Student: How can a nanobody grip a helical surface of ferritin from Gammaproteobacteria, where greasy side chains lie among acids and bases that are costly to strip of water?

Target: MLKTDMIDKLNEQMNLELYSSLLYQQMSAWCSYHSFEGAAAFLRRHAQEEMTHMQRLFDYLTDTGSLPRINAIASPFAEYASLDELFRQTYEHEQLINAKK

Starting nanobody: QVQLQESGGGLVQPGGSLRLSCTASESIVLFDELGWYRQISGKERELVARIKANDGSTDYSDSVKGRFTITRDNTKNTVYLQMNSLKRGDTAVYYCNARRLSISSDYDIWGQGTQVTVSS

This is the structural model for those sequences.
Amino acid sequence: MLKTDMIDKLNEQMNLELYSSLLYQQMSAWCSYHSFEGAAAFLRRHAQEEMTHMQRLFDYLTDTGSLPRINAIASPFAEYASLDELFRQTYEHEQLINAKK
Amino acid sequence: QVQLQESGGGLVQPGGSLRLSCTASESIVLFDELGWYRQISGKERELVARIKANDGSTDYSDSVKGRFTITRDNTKNTVYLQMNSLKRGDTAVYYCNARRLSISSDYDIWGQGTQVTVSS
């Protein structure tokens, strides 16, 4: 049985992974709309990878006797000035997520 | 920041056994891969064994196949390396590694290392 502060940390991380998945999915849509098909495919694969991370944490929480909680999720930003700006934002997002660990 | 702490190294005679442990400060379920690497004096760090989170599959260097076994215990946040039939050529500093795949760059955490010395 997990300690309360571990449960809270894993649940918070699960929600961050979920948001990351949605963000990359939204970015993939922007890339596809602007005919950046290689970037769109890359971002879609990483949206799926982040969903795998989220699911692993969800399953671990349930398997260890906790109720995972999905929190309110902000809409990912859908407009980008350029492909360069989009990828700069992915880098910044990953830096923030990794710094919290 | 996640930290990894190795233990279990030491001096052992050829043919002997050791079990290395690596305990993480956070849950090891956060990582896509967990592994052990070693650095033999005068050489580059090399893979010894790794285990993947997605299917539990393992990968071993040829020099240790059949002698070493990697396992994980999620409830203890610990990865193990069971080393059997040790040889003098296994003498090295052994490092624990936890890796998460990322869109921009992979996120790798390394332990400080534990010395294994195989000597008669």

Tutor: We can compare substitutions with the parent sequence, the best design so far, numbering each chain sequentially rather than by an antibody scheme. Every structure and binding effect here is computed, not measured.

Student: In the first round, how does Y107L in CDR3 affect complex formation?

Tutor: It is predicted to leave it about the same. Tyrosine packs against target N98, whereas leucine only grazes it, so this contact seems to contribute little. We keep tyrosine.

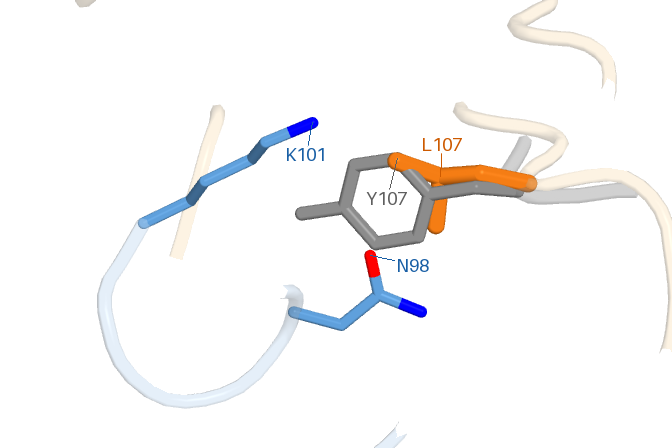
Y107L near target N98 and K101, with the old side chain gray, the new one orange and target residues blue. Only one of the repeated predictions is pictured each time, with dashes for its possible hydrogen bonds; the description keeps to bonds found in a majority of the models.

Student: Does I103M, also in CDR3, bind more tightly or more loosely?

Tutor: About equally well, by prediction. Isoleucine nestles among target Y24, F42, H46, T90 and E94. Methionine trades E94 for L43, suggesting that this largely hydrophobic pocket accepts either shape. The parent sequence stands.

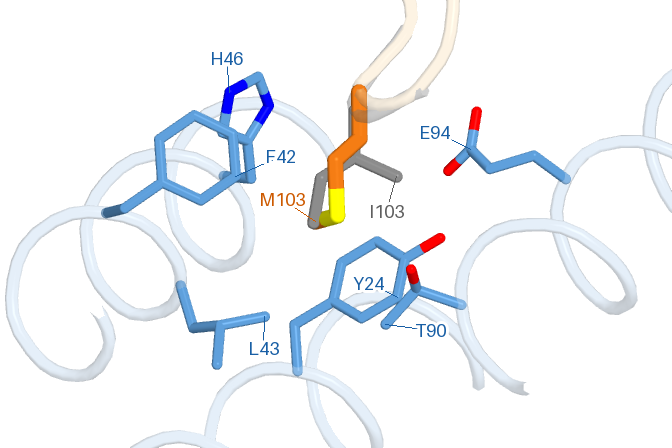
I103M among target Y24, F42, L43, H46, T90 and E94.

Student: Is D32T in CDR1 a downgrade?

Tutor: Yes, a large predicted downgrade. Aspartate, though close to the target's acidic E49, hydrogen-bonds to H53 and forms a salt bridge with R56. Neutral threonine cannot supply that bridge, and the variant has no reliable placement on the target.

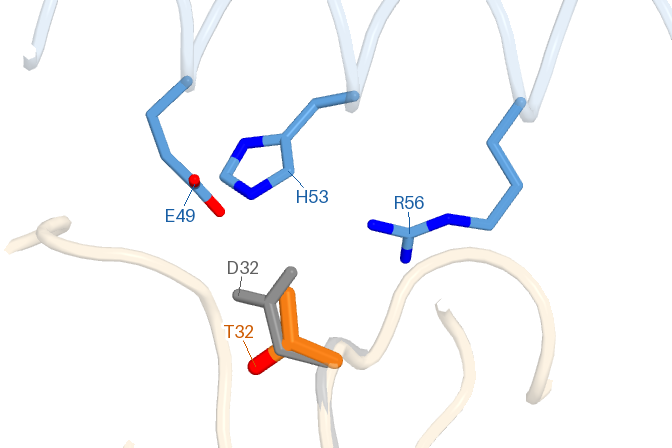
D32T laid onto the earlier design's pose, near target E49, H53 and R56.

Student: Does L101V in CDR3 compromise binding?

Tutor: No, it is predicted to strengthen it. Leucine merely brushes target E49 and H53, while valine packs against E49. The shorter, branched side chain may sit more snugly, although binder E26 loses its salt bridge to target K9. V101 enters the parent sequence.

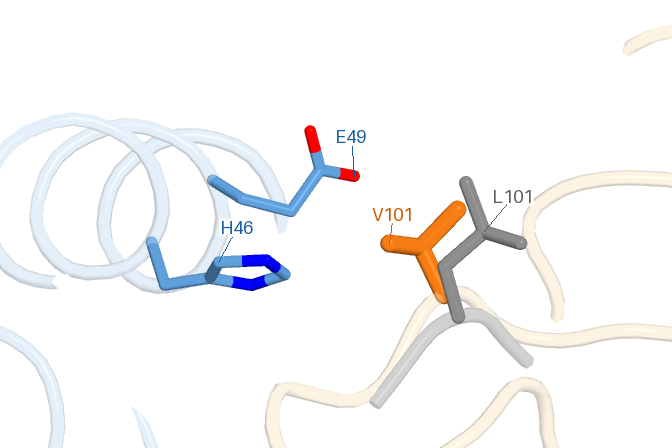
L101V beside target H46 and E49.

Student: What does R100M in CDR3 do to complex formation?

Tutor: It is predicted to disfavour it. Arginine forms salt bridges with target E17 and E50 and hydrogen-bonds to H53. Methionine retains only packing on H53. CDR1 gains contacts, including the restored E26 bridge, but these apparently cannot replace the charge pairing.

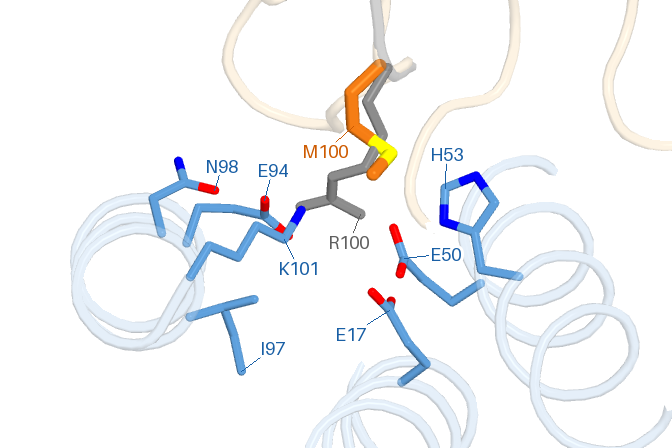
R100M near target E17, E50, H53 and K101.

Student: With V101 in place, does D32T bind more tightly or more loosely?

Tutor: Far more loosely, the prediction says. Again no dependable pose emerges, so valine does not seem to offset losing aspartate's bonds to target H53 and R56.

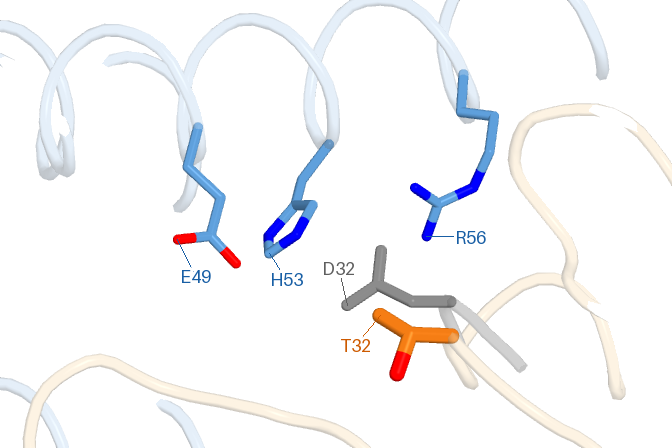
D32T near target E49, H53 and R56.

Student: Are D32E and I103M together a downgrade?

Tutor: Yes, a severe one in the prediction. The placement becomes too uncertain to assign contacts, either near target R56 or in the Y24 pocket. Methionine was tolerated earlier, which casts suspicion on glutamate, but this round cannot separate them.

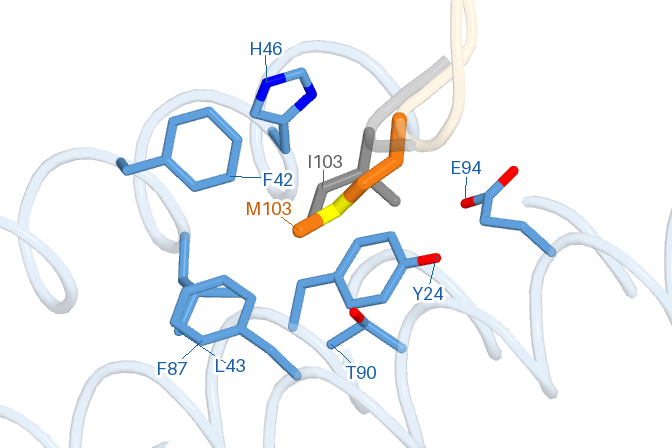
I103M from the paired substitution, among target Y24, F42, H46 and T90.

Student: Does F31Y in CDR1, paired with I103M, compromise binding?

Tutor: Yes, predicted binding weakens. The backbone of F31 hydrogen-bonds to target R56, which tyrosine scarcely reaches. Methionine still fills the pocket and gains a backbone bond to target E94, while binder S102 loses its bond there. A disturbed CDR1 is plausible, but F31Y is not tested alone.

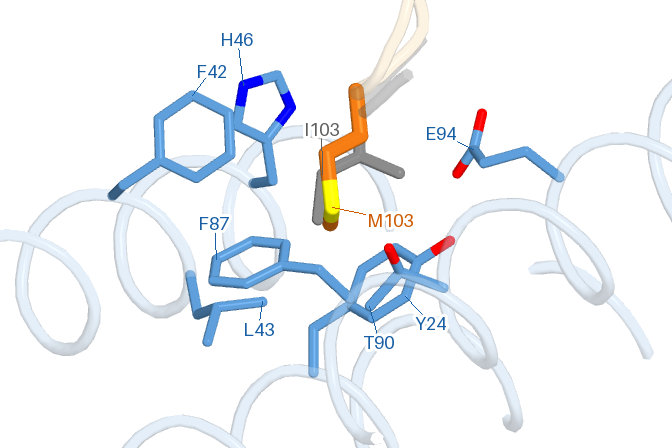
I103M from this pair, among target Y24, F42, L43, H46 and E94.

Student: How does V101A affect complex formation?

Tutor: It is predicted to be disfavoured. Alanine still packs on target E49, though binder R100 loses its packing against target K101. Since valine beats both leucine and alanine, an intermediate size may suit this position.

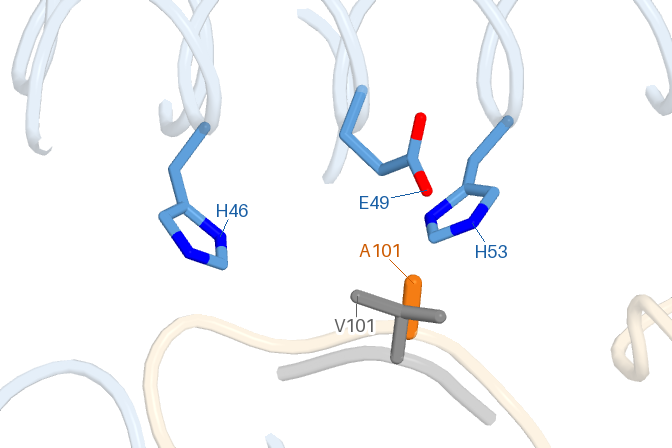
V101A beside target H46, E49 and H53.

Student: Does A53D in CDR2 tighten or loosen binding?

Tutor: It is expected to loosen it. Alanine packs against target R56, and aspartate adds a salt bridge. However, binder N54 loses its hydrogen bond to R56, and binder D32 its packing on target H53. The new acid may upset an arrangement that already satisfies this arginine.

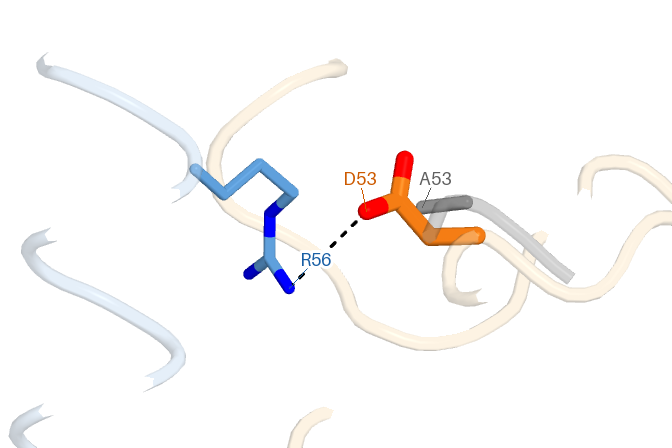
A53D beside target R56.

Student: Is R100D a downgrade?

Tutor: Yes, and the predicted drop is large. The bridges to target E17 and E50 vanish, and aspartate puts negative charge near E17. It pairs with target K101 instead, apparently poor compensation. Positive, neutral and negative side chains fare progressively worse here, as an acidic patch would suggest.

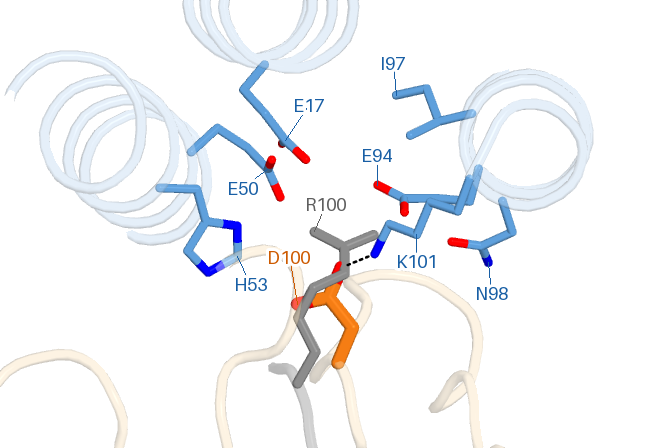
R100D near target E17, E50, H53 and K101.

Student: Do S27F in CDR1 and S102Q in CDR3 compromise binding?

Tutor: No, together they are predicted to strengthen it. Serine 27 hardly meets the target, whereas phenylalanine packs on its M6, K9 and L10. Glutamine 102 replaces serine's hydrogen bond to target E94 with packing, while the backbones of binder I103 and S104 gain bonds to E94. Either change could help, and both join the parent sequence.

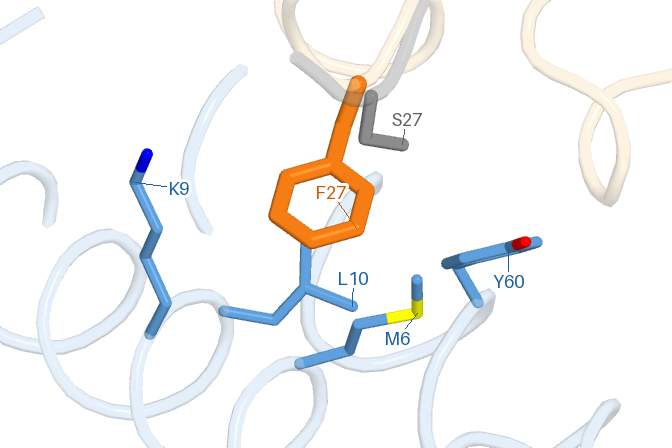
S27F beside target M6, K9, L10 and Y60.

Student: What about complex formation with V29A in CDR1?

Tutor: The prediction disfavours it. The backbone bond to target R56 survives, but valine's packing on L57 and Y60 is lost. Alanine is probably too small to cover that hydrophobic surface.

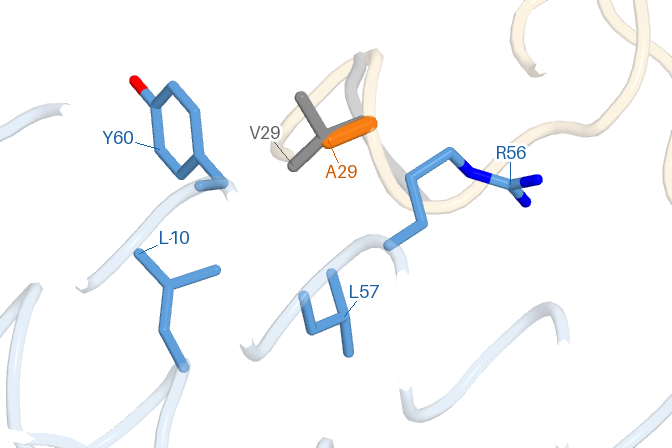
V29A near target R56, L57 and Y60.

Student: Does F31I, with S105T in CDR3, bind more tightly or more loosely?

Tutor: Much more loosely, by prediction, with no trustworthy pose. In the parent sequence, F31 bonds to target R56 through its backbone, and S105 only skims E94. Both replacements branch near the backbone and might reshape their loops, but neither can be singled out.

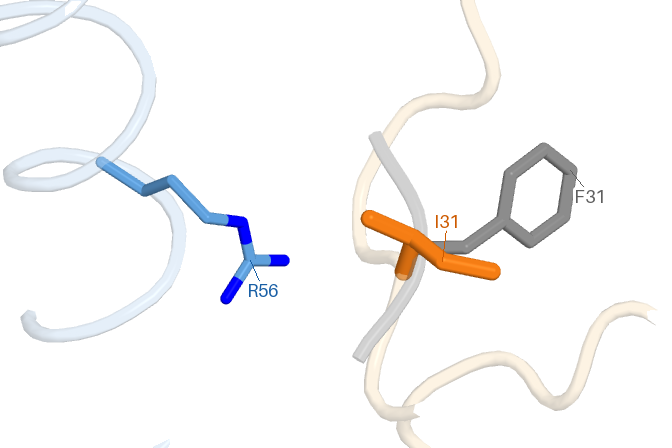
F31I laid onto the earlier design's pose, beside target R56.

Student: Is D32E alone a downgrade?

Tutor: Yes, a large predicted one. Glutamate keeps the hydrogen bond to target H53 and the bridge to R56, yet binder F31 loses its backbone bond to R56. The extra methylene may displace the loop, though the contacts hardly explain so large a drop.

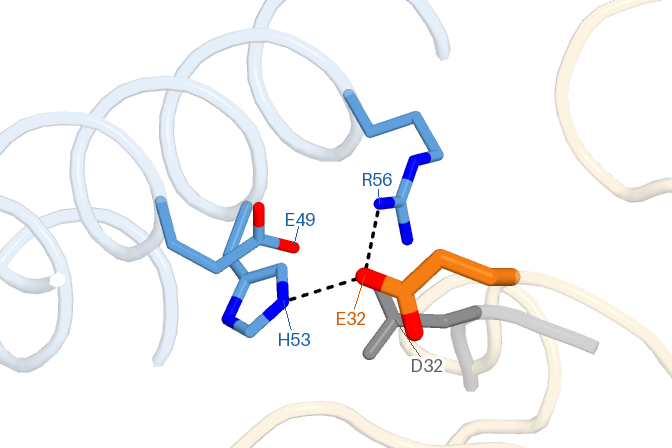
D32E near target E49, H53 and R56.

Student: Does L30F in CDR1 compromise binding?

Tutor: No, predicted binding improves. Leucine packs on target Q13 and L57. Phenylalanine keeps Q13, leaves L57, reaches I97 and K101, and adds a backbone bond to R56. Binder F27 also gains contact with target Q13 and K101, so the rings may cover this surface jointly. F30 is carried forward.

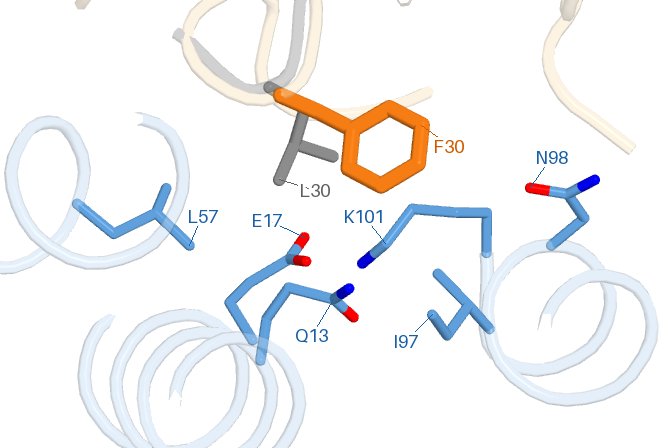
L30F among target Q13, L57, I97 and K101.

Student: How does F27D affect complex formation?

Tutor: It is predicted to be disfavoured. Phenylalanine spans target M6, K9, L10, Q13, L57 and K101, while aspartate retains only M6 and L10. Despite the nearby lysines, broad nonpolar packing seems more useful here than negative charge.

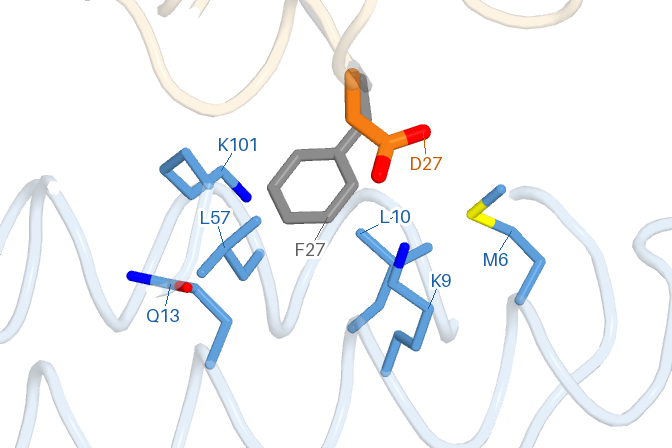
F27D among target M6, K9, L10, Q13, L57 and K101.

Student: Which design is best overall?

Tutor: The one carrying S27F, L30F, L101V and S102Q. It is predicted to bind far better than the start, with a confidently modelled interface.

Final nanobody: QVQLQESGGGLVQPGGSLRLSCTASEFIVFFDELGWYRQISGKERELVARIKANDGSTDYSDSVKGRFTITRDNTKNTVYLQMNSLKRGDTAVYYCNARRVQISSDYDIWGQGTQVTVSS

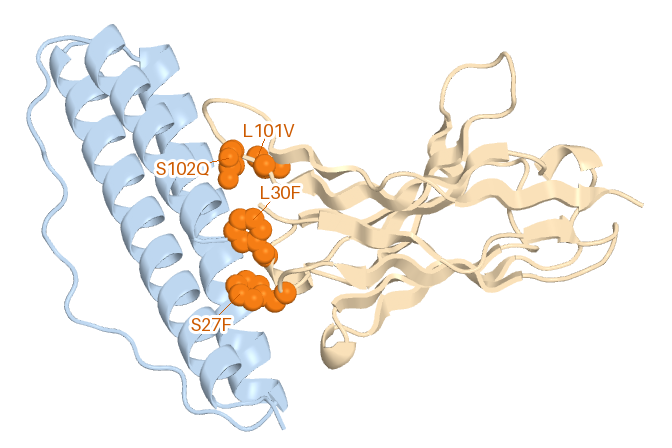
The final complex, with target pale blue, binder pale orange and side chains that differ from the start as orange spheres.

Student: What does this target want from a binder?

Tutor: The predictions favor precise charge pairing flanked by hydrophobic packing. Binder R100 faces target E17 and E50, and the short acid D32 engages target H53 and R56. Binder F27 and F30 cover the surface around target L10, Q13 and I97, while binder V29 rests on target L57 and Y60. Valine suits binder position 101, and isoleucine or methionine suits 103, in the pocket by target Y24 and F42. Binder Q102 and F31 are worth keeping, though neither is tested alone.

The predictions argue against neutralizing or reversing the charge at binder position 100, lengthening or neutralizing 32, shrinking 29 or 101 to alanine, and placing aspartate at 27 or 53, even where it gains a salt bridge.